# Reshaping a helical minibinder against a Rosaceae mTERF protein

The starting design was an 80-residue minibinder that laid two helices, joined by a loop, along a putative transcription regulator of the mTERF family from Rosaceae.

Target sequence, possibly a single domain: MGFDPQNVSFVKAIPALSGKETTWKRCQEVYKRWGWSENHIGSAFRLSPQCVVMSEKKLIGIMEFLVNKMGWQSQTIAKYPHVLTYSLQKRIITRFSVVRVLFLKGLIEEEIVSLANVISRSEESFLDRFVNRYLRQVPQLLDVYRGKVDIQDVL

Starting binder: MSVKERLSRLLSMLEALQRIQDRVDEVLDEEADRVEAETGDEGALIFLSDIEDRVPRVLQRLFQATFDEMIRIIEDYLNQ

Modelled complex:
């Protein structure tokens, strides 16, 4: 029994043909809860297949932080899903807390900052571009990076 | 091996890679906490971040290869 080729999505085909739906369905439900359309989900899976099997806990934690706390649009994350593959505690929170402080203080503009430019840099490059450059304007920025100071305390 | 069996095994491989990724993240988080507590210096944290970049990139390539094979299997099945 095959699928109608005109209506088949690989997002639906893999669980149906494999007989395994559990993790796949849970991830899709989380993504839909965060406003991703079926097209967003399919495109994100092609760009970063790891999305298909992410634990629900990790996925929710990343989306809650990036969207609700750091103000990123959920659809922007769908266009660069590789961000979801990084450590929440040691990479995502550290780097995006710094970027959020800089944005809210008017030291960088949203158009200049992309998910890729923040998350994909080496540690040395990130510190040079986003921390060391702004230490005079925001003396506690390294402490924000290290999680020693809440961003609310330096805004 | 049937299409169902092939896709099921590849999906199981994706799930195994995800568990490995979760364990790697956990180990690196623990090591970073230990280094910060013992030294608090930037050099040690930079070293750990370099490791954090390398290992997950290998896993990302395995995820991609596995997913590409699943897509190829599905496309072949639908073109019969």
């Amino acid at each position: 029994m095959g699928f109608d080729p005109q209506n088949v999505s690989f997002v639906k085909a893999i669980p149906a043909l494999s007989g395994k739906e559990t993790t796949w369905k849970r991830c899709q439900e989380v993504y839909k809860r965060w406003g991703w359309s079926e097209n967003h989900i399919g495109s994100a899976f092609r760009l970063s297949p790891q999305c298909v099997v992410m634990s629900e806990k990790k996925l929710i934690g990343i989306m809650e932080f990036l969207v609700n706390k750091m103000g990123w649009q959920s659809q922007t994350i769908a266009k660069y899903p590789h961000v979801l593959t990084y450590s929440l505690q040691k990479r995502i929170i550290t780097r995006f807390s710094v970027v959020r402080v800089l944005f809210l203080k008017g030291l960088i503009e949203e158009e200049i900052v992309s998910l890729a430019n923040v998350i994909s840099r080496s540690e040395e490059s990130f510190l040079d571009r986003f921390v060391n450059r702004y230490l005079r304007q925001v003396p506690q920025l390294l402490d924000v990076y290290r999680g020693k100071v809440d961003i609310q305390d330096v805004l | 091996m049937s299409v169902k069996e092939r896709l099921s095994r590849l999906l199981s491989m994706l799930e195994a890679l995800q568990r490995i990724q979760d364990r790697v993240d956990e180990v690196l988080d623990e090591e970073a906490d230990r280094v910060e507590a013992e030294t608090g210096d930037e050099g040690a944290l930079i070293f750990l971040s370099d490791i954090e970049d390398r290992v997950p990139r290998v896993l990302q390539r395995l995820f991609q290869a596995t997913f590409d094979e699943m897509i190829r299997i599905i496309e072949d099945y639908l073109n019969q």

The binder's L7, L11, L14, F63, F67, I71 and I74 covered a largely nonpolar stretch of the target that included F10, I14, L17, W24, P49 and V53. Nearer the loop, the binder's D33, E42 and D53 formed salt bridges with target K90, R146 and R91, respectively.

All structures and binding changes described here were computed, and none was observed in an experiment. Each variant was built on the running best and compared with it, and substitutions always refer to the binder.

## S12E

S12, in the first helix, formed a hydrogen bond to target K20. Replacing it with glutamate left the prediction essentially unchanged, and the starting design remained the running best. E12 made a salt bridge to the same lysine, an exchange that may have gained little because water competes for exposed charges.

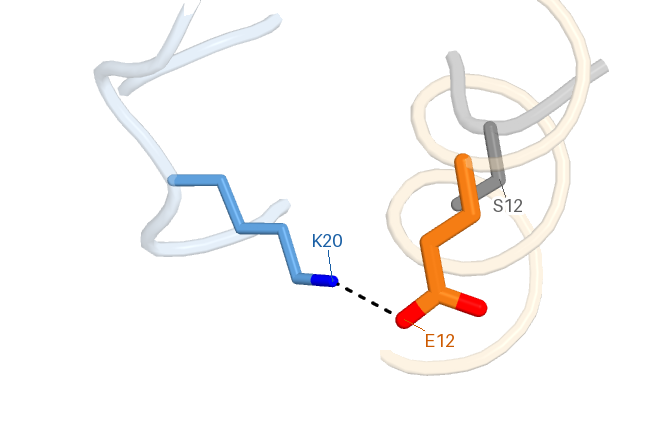
S12E beside target K20, with the old side chain gray, the new one orange and target residues blue. Each close-up shows one of several predicted models, with close polar atoms joined by dashes; the description keeps to bonds found in a majority of the models.

## L14R and E52D

L14 rested against target V53, while E52, in the second helix, only grazed target S87, K90 and R91. The pair came out far behind in the prediction and was dropped. No reliable bound arrangement emerged. Placing a charged arginine against valine was the likelier problem, although the substitutions were not separated.

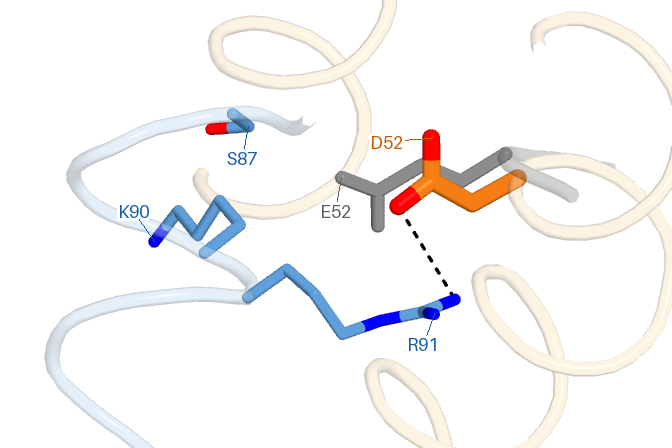
E52D with target S87, K90 and R91.

## F63W

F63 lay against target Q50 and V53. The calculation strongly disfavored tryptophan here, and phenylalanine was kept. The binder could not be placed with confidence, suggesting that the larger double ring did not fit the available space.

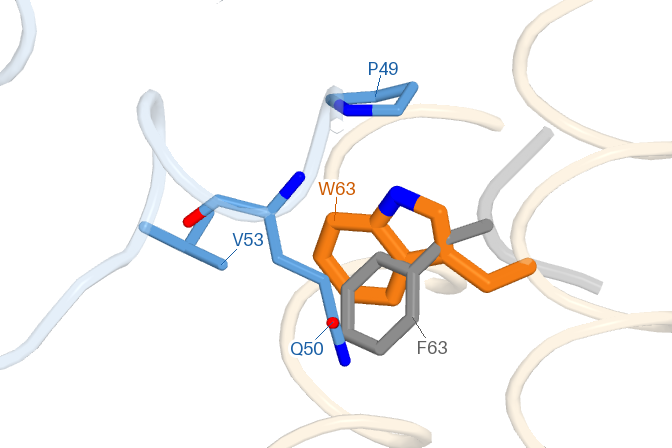
F63W with target P49, Q50 and V53.

## L14I and F63Y

These conservative substitutions altered two residues that both touched target V53, with F63 also meeting target Q50. The variant finished about level and was not adopted. The binder shifted, I14 kept the valine contact, and Y63 retained only Q50. An isomer of leucine and an added ring hydroxyl were apparently small enough changes to accommodate.

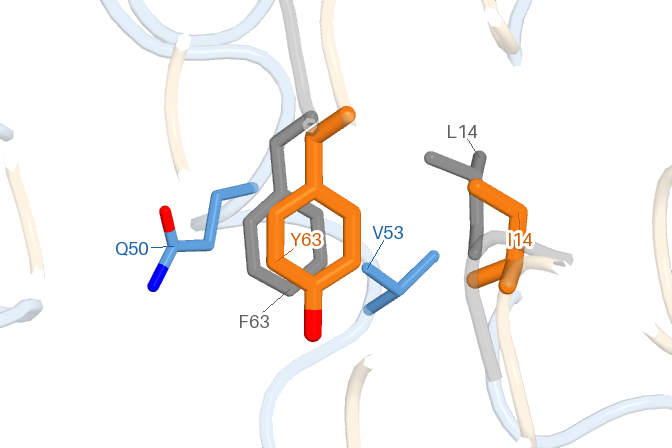
F63Y and L14I with target Q50 and V53.

## L7M

L7 sat against target L17 and S18. Methionine made no appreciable difference to the prediction, so leucine stayed. M7 reached the same partners, as might be expected of a flexible, nonpolar side chain of similar size.

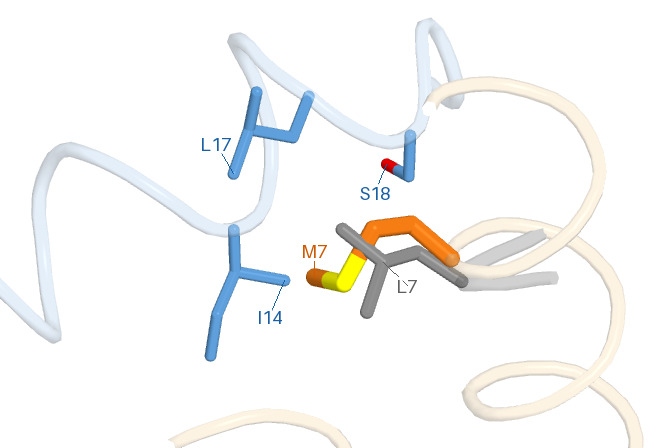
L7M with target I14, L17 and S18.

## L7Y, G40E, I46L and Y77M

L7 touched target L17 and S18, and Y77 also leaned on that leucine. Neither G40, in the loop, nor I46 had a consistent partner. This combination was disfavored by the calculation and set aside. It gave no dependable pose, so contacts could not identify the cause. Changing both residues around target L17, or removing a flexible loop glycine, may have contributed.

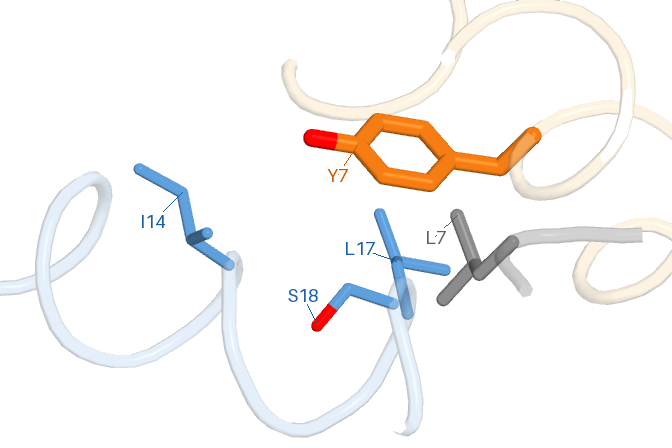
L7Y with target I14, L17 and S18.

## S8N

S8, early in the first helix, lay against target K20. With asparagine in its place, the design came out far ahead in the prediction and became the running best.

N8 stayed against the lysine and added a hydrogen bond to the backbone of target S18. Elsewhere, binder V3 met target L17 and binder Q18 bonded to target Q50, while binder S12 lost its bond to target K20. Because the substitution stood alone, the gain belonged to it. The longer amide probably helped by reaching a target loop, where backbone groups are often free to accept a partner.

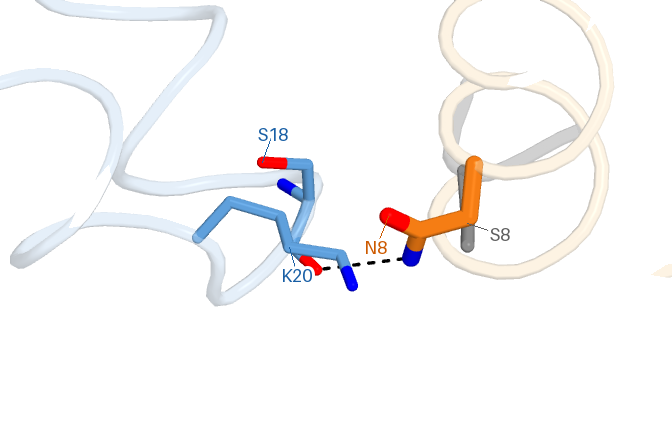
S8N with target S18 and K20.

## D25T and E42L

In the new running best, D25 only brushed target K58, and E42 was marginally in touch with target L127 and R146. The calculation favored replacing both, and the two substitutions were carried forward.

T25 settled against target S87, whereas L42 had no regular partner. Target R146 now formed a salt bridge with binder E36 and a hydrogen bond with the backbone of binder G40. Removing poorly engaged charges may have let better-placed groups take over, but neither substitution could be credited alone.

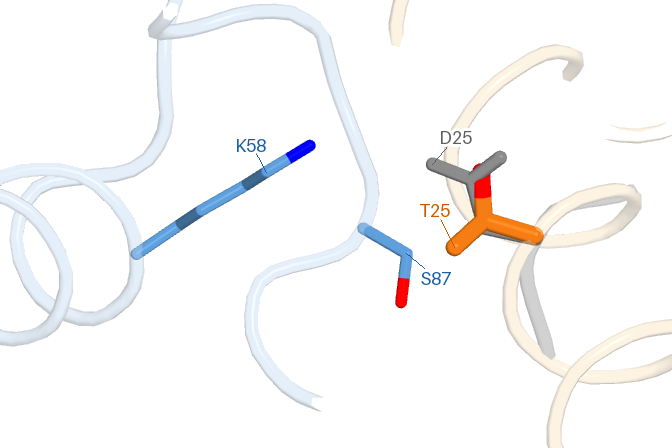
D25T with target K58 and S87.

## N8S and F67W

N8 bonded to the backbone of target S18, and F67 nestled among target F10, F45, R46, P49 and V52. Restoring serine while enlarging the ring was neither favored nor disfavored, and the running best stood.

S8 lost the hydrogen bond. W67 gave up target R46 but reached target I14 and W24, so this pocket appeared to have room for tryptophan. Its wider contact may have offset the loss at position 8.

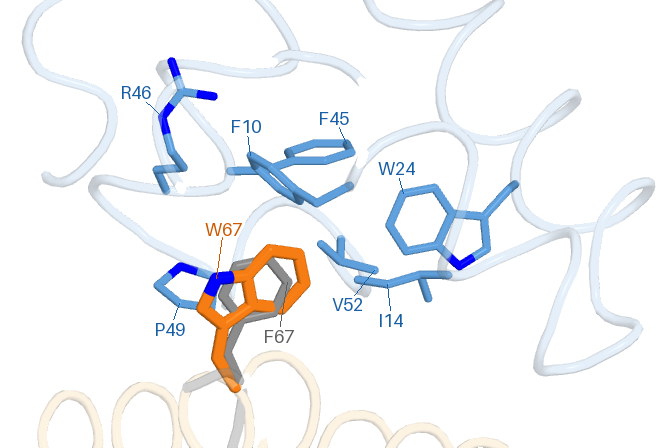
F67W with target F10, I14, W24, F45, R46, P49 and V52.

## K4A, D29T, D50Y and Q64K

K4 touched target S18, while D29 bonded to target S87 and lay against target K90. D50 and Q64 bonded to the backbones of target E123 and R46, respectively, with Q64 also resting on target P49. The prediction put this variant far behind, and it was discarded.

A4 kept its contact, but T29 lost its hydrogen bond, Y50 switched to target E124, and K64 scarcely reached its former partners. The combined loss of polar anchors was a plausible cause.

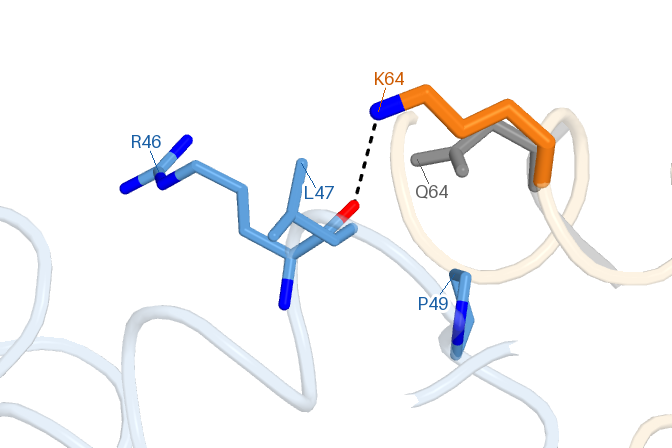
Q64K with target R46, L47 and P49.

## N8S, L42E, Q64R and F67W

N8 and Q64 bonded to the target backbone at S18 and R46, F67 filled the pocket beside target F45, and L42 had no lasting contact. Together the substitutions roughly tied with the running best, which was retained.

R64 bonded to the backbones of target R46 and L47, suggesting that arginine's branched tip could serve where lysine had lost hold. W67 again spread across the pocket, and S8 again lacked the loop bond. E42 paired with target R146, but binder E36 and G40 let go of it, so that salt bridge appeared to be merely a trade.

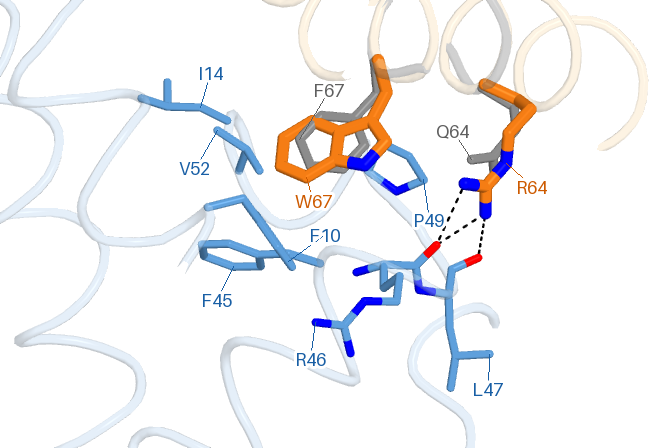
F67W and Q64R with target F10, I14, F45, R46, L47, P49 and V52.

## Q21L and E75M

Q21 formed hydrogen bonds to target Q50 and the backbone of target T85, whereas E75 only skimmed target M1. This nonpolar pair came out behind in the prediction and was not kept. M75 found target Q6, but L21 made little contact. Leucine has no side-chain hydrogen-bonding groups, so losing the glutamine's links was the likelier explanation.

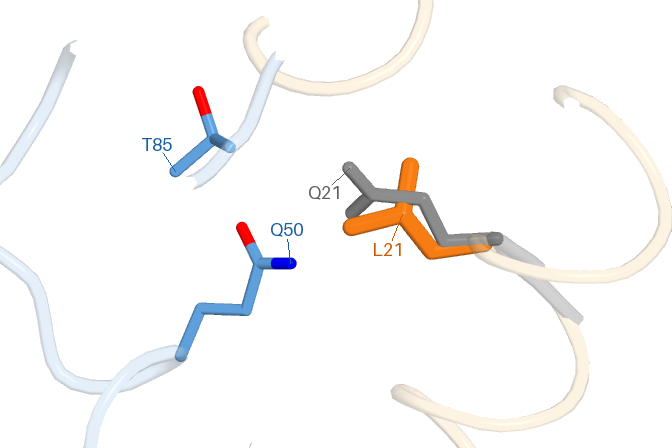
Q21L with target Q50 and T85.

## L14M, D33S, Q64R and F67W

L14 touched target V53, D33 paired with target K90, Q64 bonded to the backbone of target R46, and F67 occupied its nonpolar pocket. The calculation showed no clear preference, leaving the running best in place.

M14 added target P49, S33 kept a hydrogen bond to the lysine, and R64 and W67 repeated their broader contacts. Even with N8 present, tryptophan brought no net gain in this company, which weakened the idea that it had compensated for serine earlier.

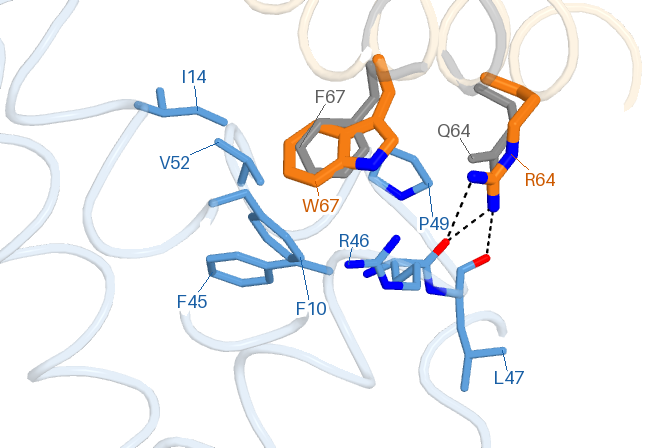
F67W and Q64R with target F10, I14, F45, R46, L47, P49 and V52.

## D50M and I74W

D50 bonded to the backbone of target E123, and I74 fitted against target A13 and I14. The calculation disfavored the variant, and both original residues stayed.

M50 had no stable partner, while W74 lay against target F10 and A13. The binder shifted, and its N8 lost the bond to target S18. The bulky ring may have displaced this end of the binder, though a contribution from D50M could not be excluded.

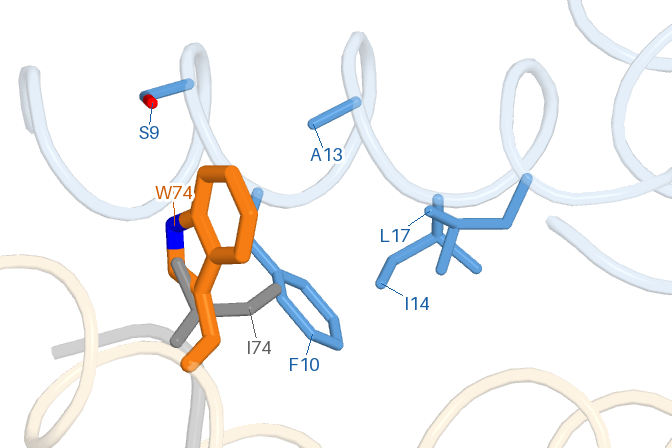
I74W with target S9, F10, A13, I14 and L17.

## D33Q and L78N

D33 formed a salt bridge with target K90, while L78, near the binder's end, no longer touched the target consistently. The variant fell behind in the prediction and was dropped.

Neither new residue engaged the target, and binder T25 and D29 both lost target S87. Unlike serine earlier, glutamine kept no link to the lysine, which may have loosened this region. Asparagine, a poor helix former, could also have unsettled the second helix.

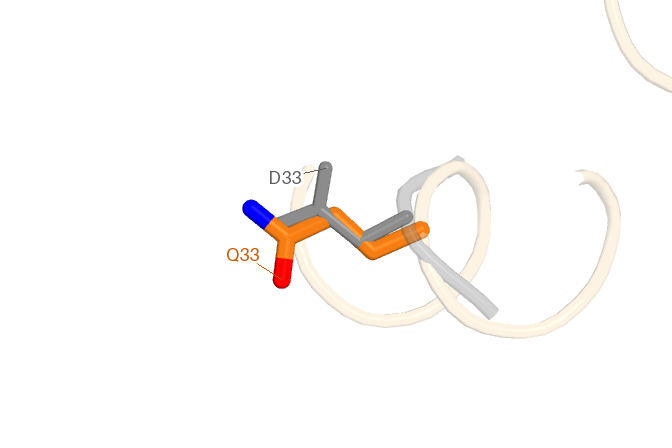
D33Q, with the old binder laid onto the new pose and no target residue close enough to be drawn.

## N8D, L11Y, A32I and P56R

N8 bonded to the backbone of target S18, and A32 touched target K90. L11 made only glancing contact around target K20 and W24, as did P56 with target T85. The variant came out ahead in the prediction and became the running best, with all four substitutions.

Y11 lay against target K20, T23, W24, V52 and V53. R56 bonded to and rested against target T85 and Y86. D8 moved the backbone bond to target G19, and I32 stayed on the lysine. Filling two underused sites probably helped, as might removing a proline from a helix, but the individual contributions were unresolved.

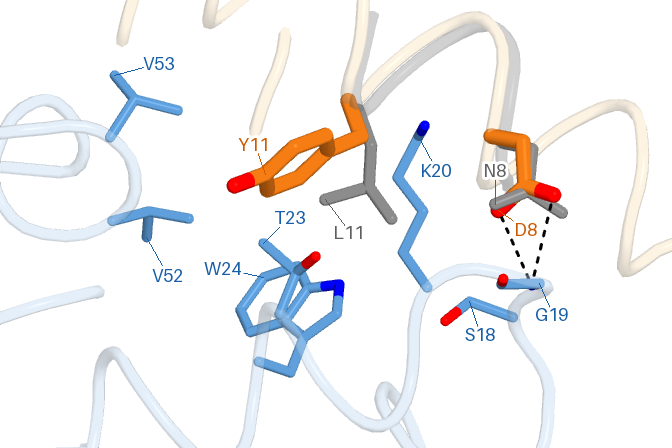
L11Y and N8D with target S18, G19, K20, T23, W24, V52 and V53.

## L7M, Y11K, E52K and F63H

L7 touched target L17, Y11 filled the site beside target K20 and W24, E52 grazed target S87, and F63 met target Q50. This set was heavily disfavored by the calculation and went no further.

No trustworthy complex was obtained. Since L7M had been neutral alone, suspicion fell on the others. K11 and H63 replaced large rings with more polar groups, and both new lysines brought positive charge near basic parts of the target.

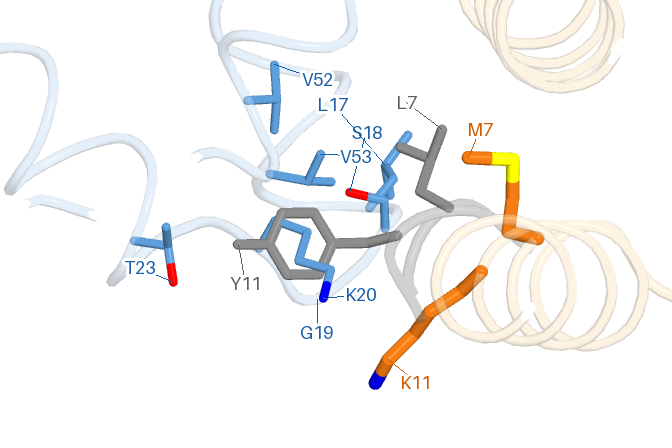
Y11K and L7M with target L17, S18, G19, K20, T23, V52 and V53.

## E15K, L42F, E52D and M70A

E15, L42 and E52 lay at the margins, just reaching target V53, L127 and S87, respectively, while M70 rested on target W24. The prediction scarcely moved, and the running best was unchanged.

K15 met target V53, F42 lay against target L142 and R146, and D52 paired with target R91. A70 lost contact and binder D8 lost its backbone bond, so gains and losses may have balanced. The tolerance of E52D here also pointed to L14R as the cause of that earlier pair's setback.

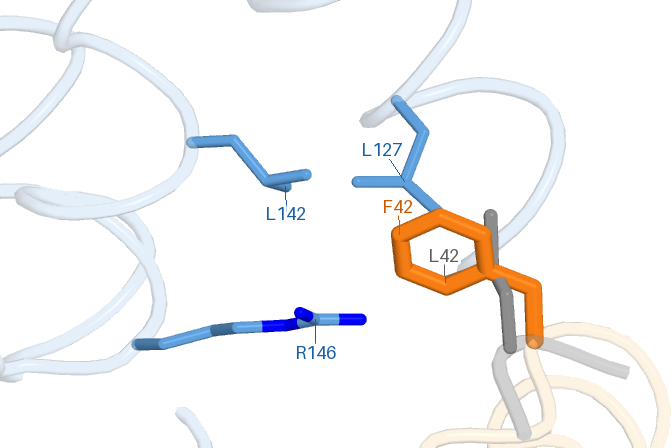
L42F with target L127, L142 and R146.

## The overall best design

The best design carried S8D, L11Y, D25T, A32I, E42L and P56R relative to the start. It came out far ahead of that design in the prediction, with a confidently modelled interface.

Final binder: MSVKERLDRLYSMLEALQRIQDRVTEVLDEEIDRVEAETGDLGALIFLSDIEDRVRRVLQRLFQATFDEMIRIIEDYLNQ

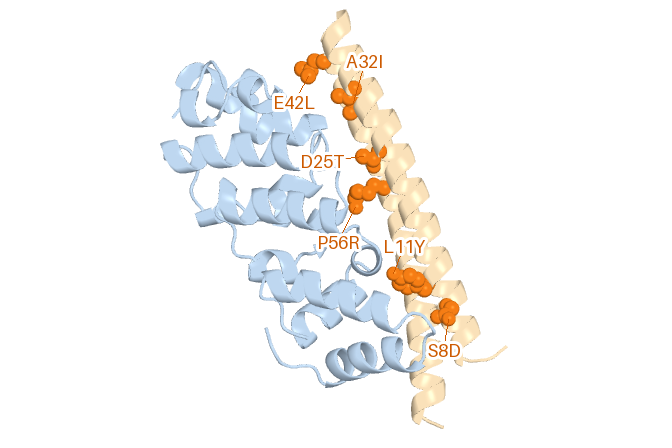
The whole final complex, with the target pale blue, the binder pale orange and side chains that differ from the start as orange spheres.

## What the target wants from a binder

The predictions favored nonpolar side chains of the appropriate size over the target surface from F10 to V53. Binder positions 7 and 14 accepted leucine or methionine, and 14 also took isoleucine. Tyrosine filled position 11, and isoleucines at 71 and 74 covered target F10, A13 and I14. Position 67 accommodated phenylalanine or tryptophan, whereas 63 tolerated phenylalanine or tyrosine but not tryptophan.

Around this core, the calculation favored polar groups that reached definite partners. Asparagine at binder position 8 gave the only isolated gain, and aspartate there also reached the target's S18–K20 loop. The best design used Q21, R56 and Q60 around target Q50, T85 and Y86, and Q64 at the backbone of target R46. Its acidic D33, E36 and D53 faced target K90, R146 and R91.

The predictions argued most directly against excess bulk at binder position 63. Combined substitutions also cautioned against positive charge at 11 or 14, tryptophan at 74, and removing the hydrogen bonds made by 21, 29, 33 and 64.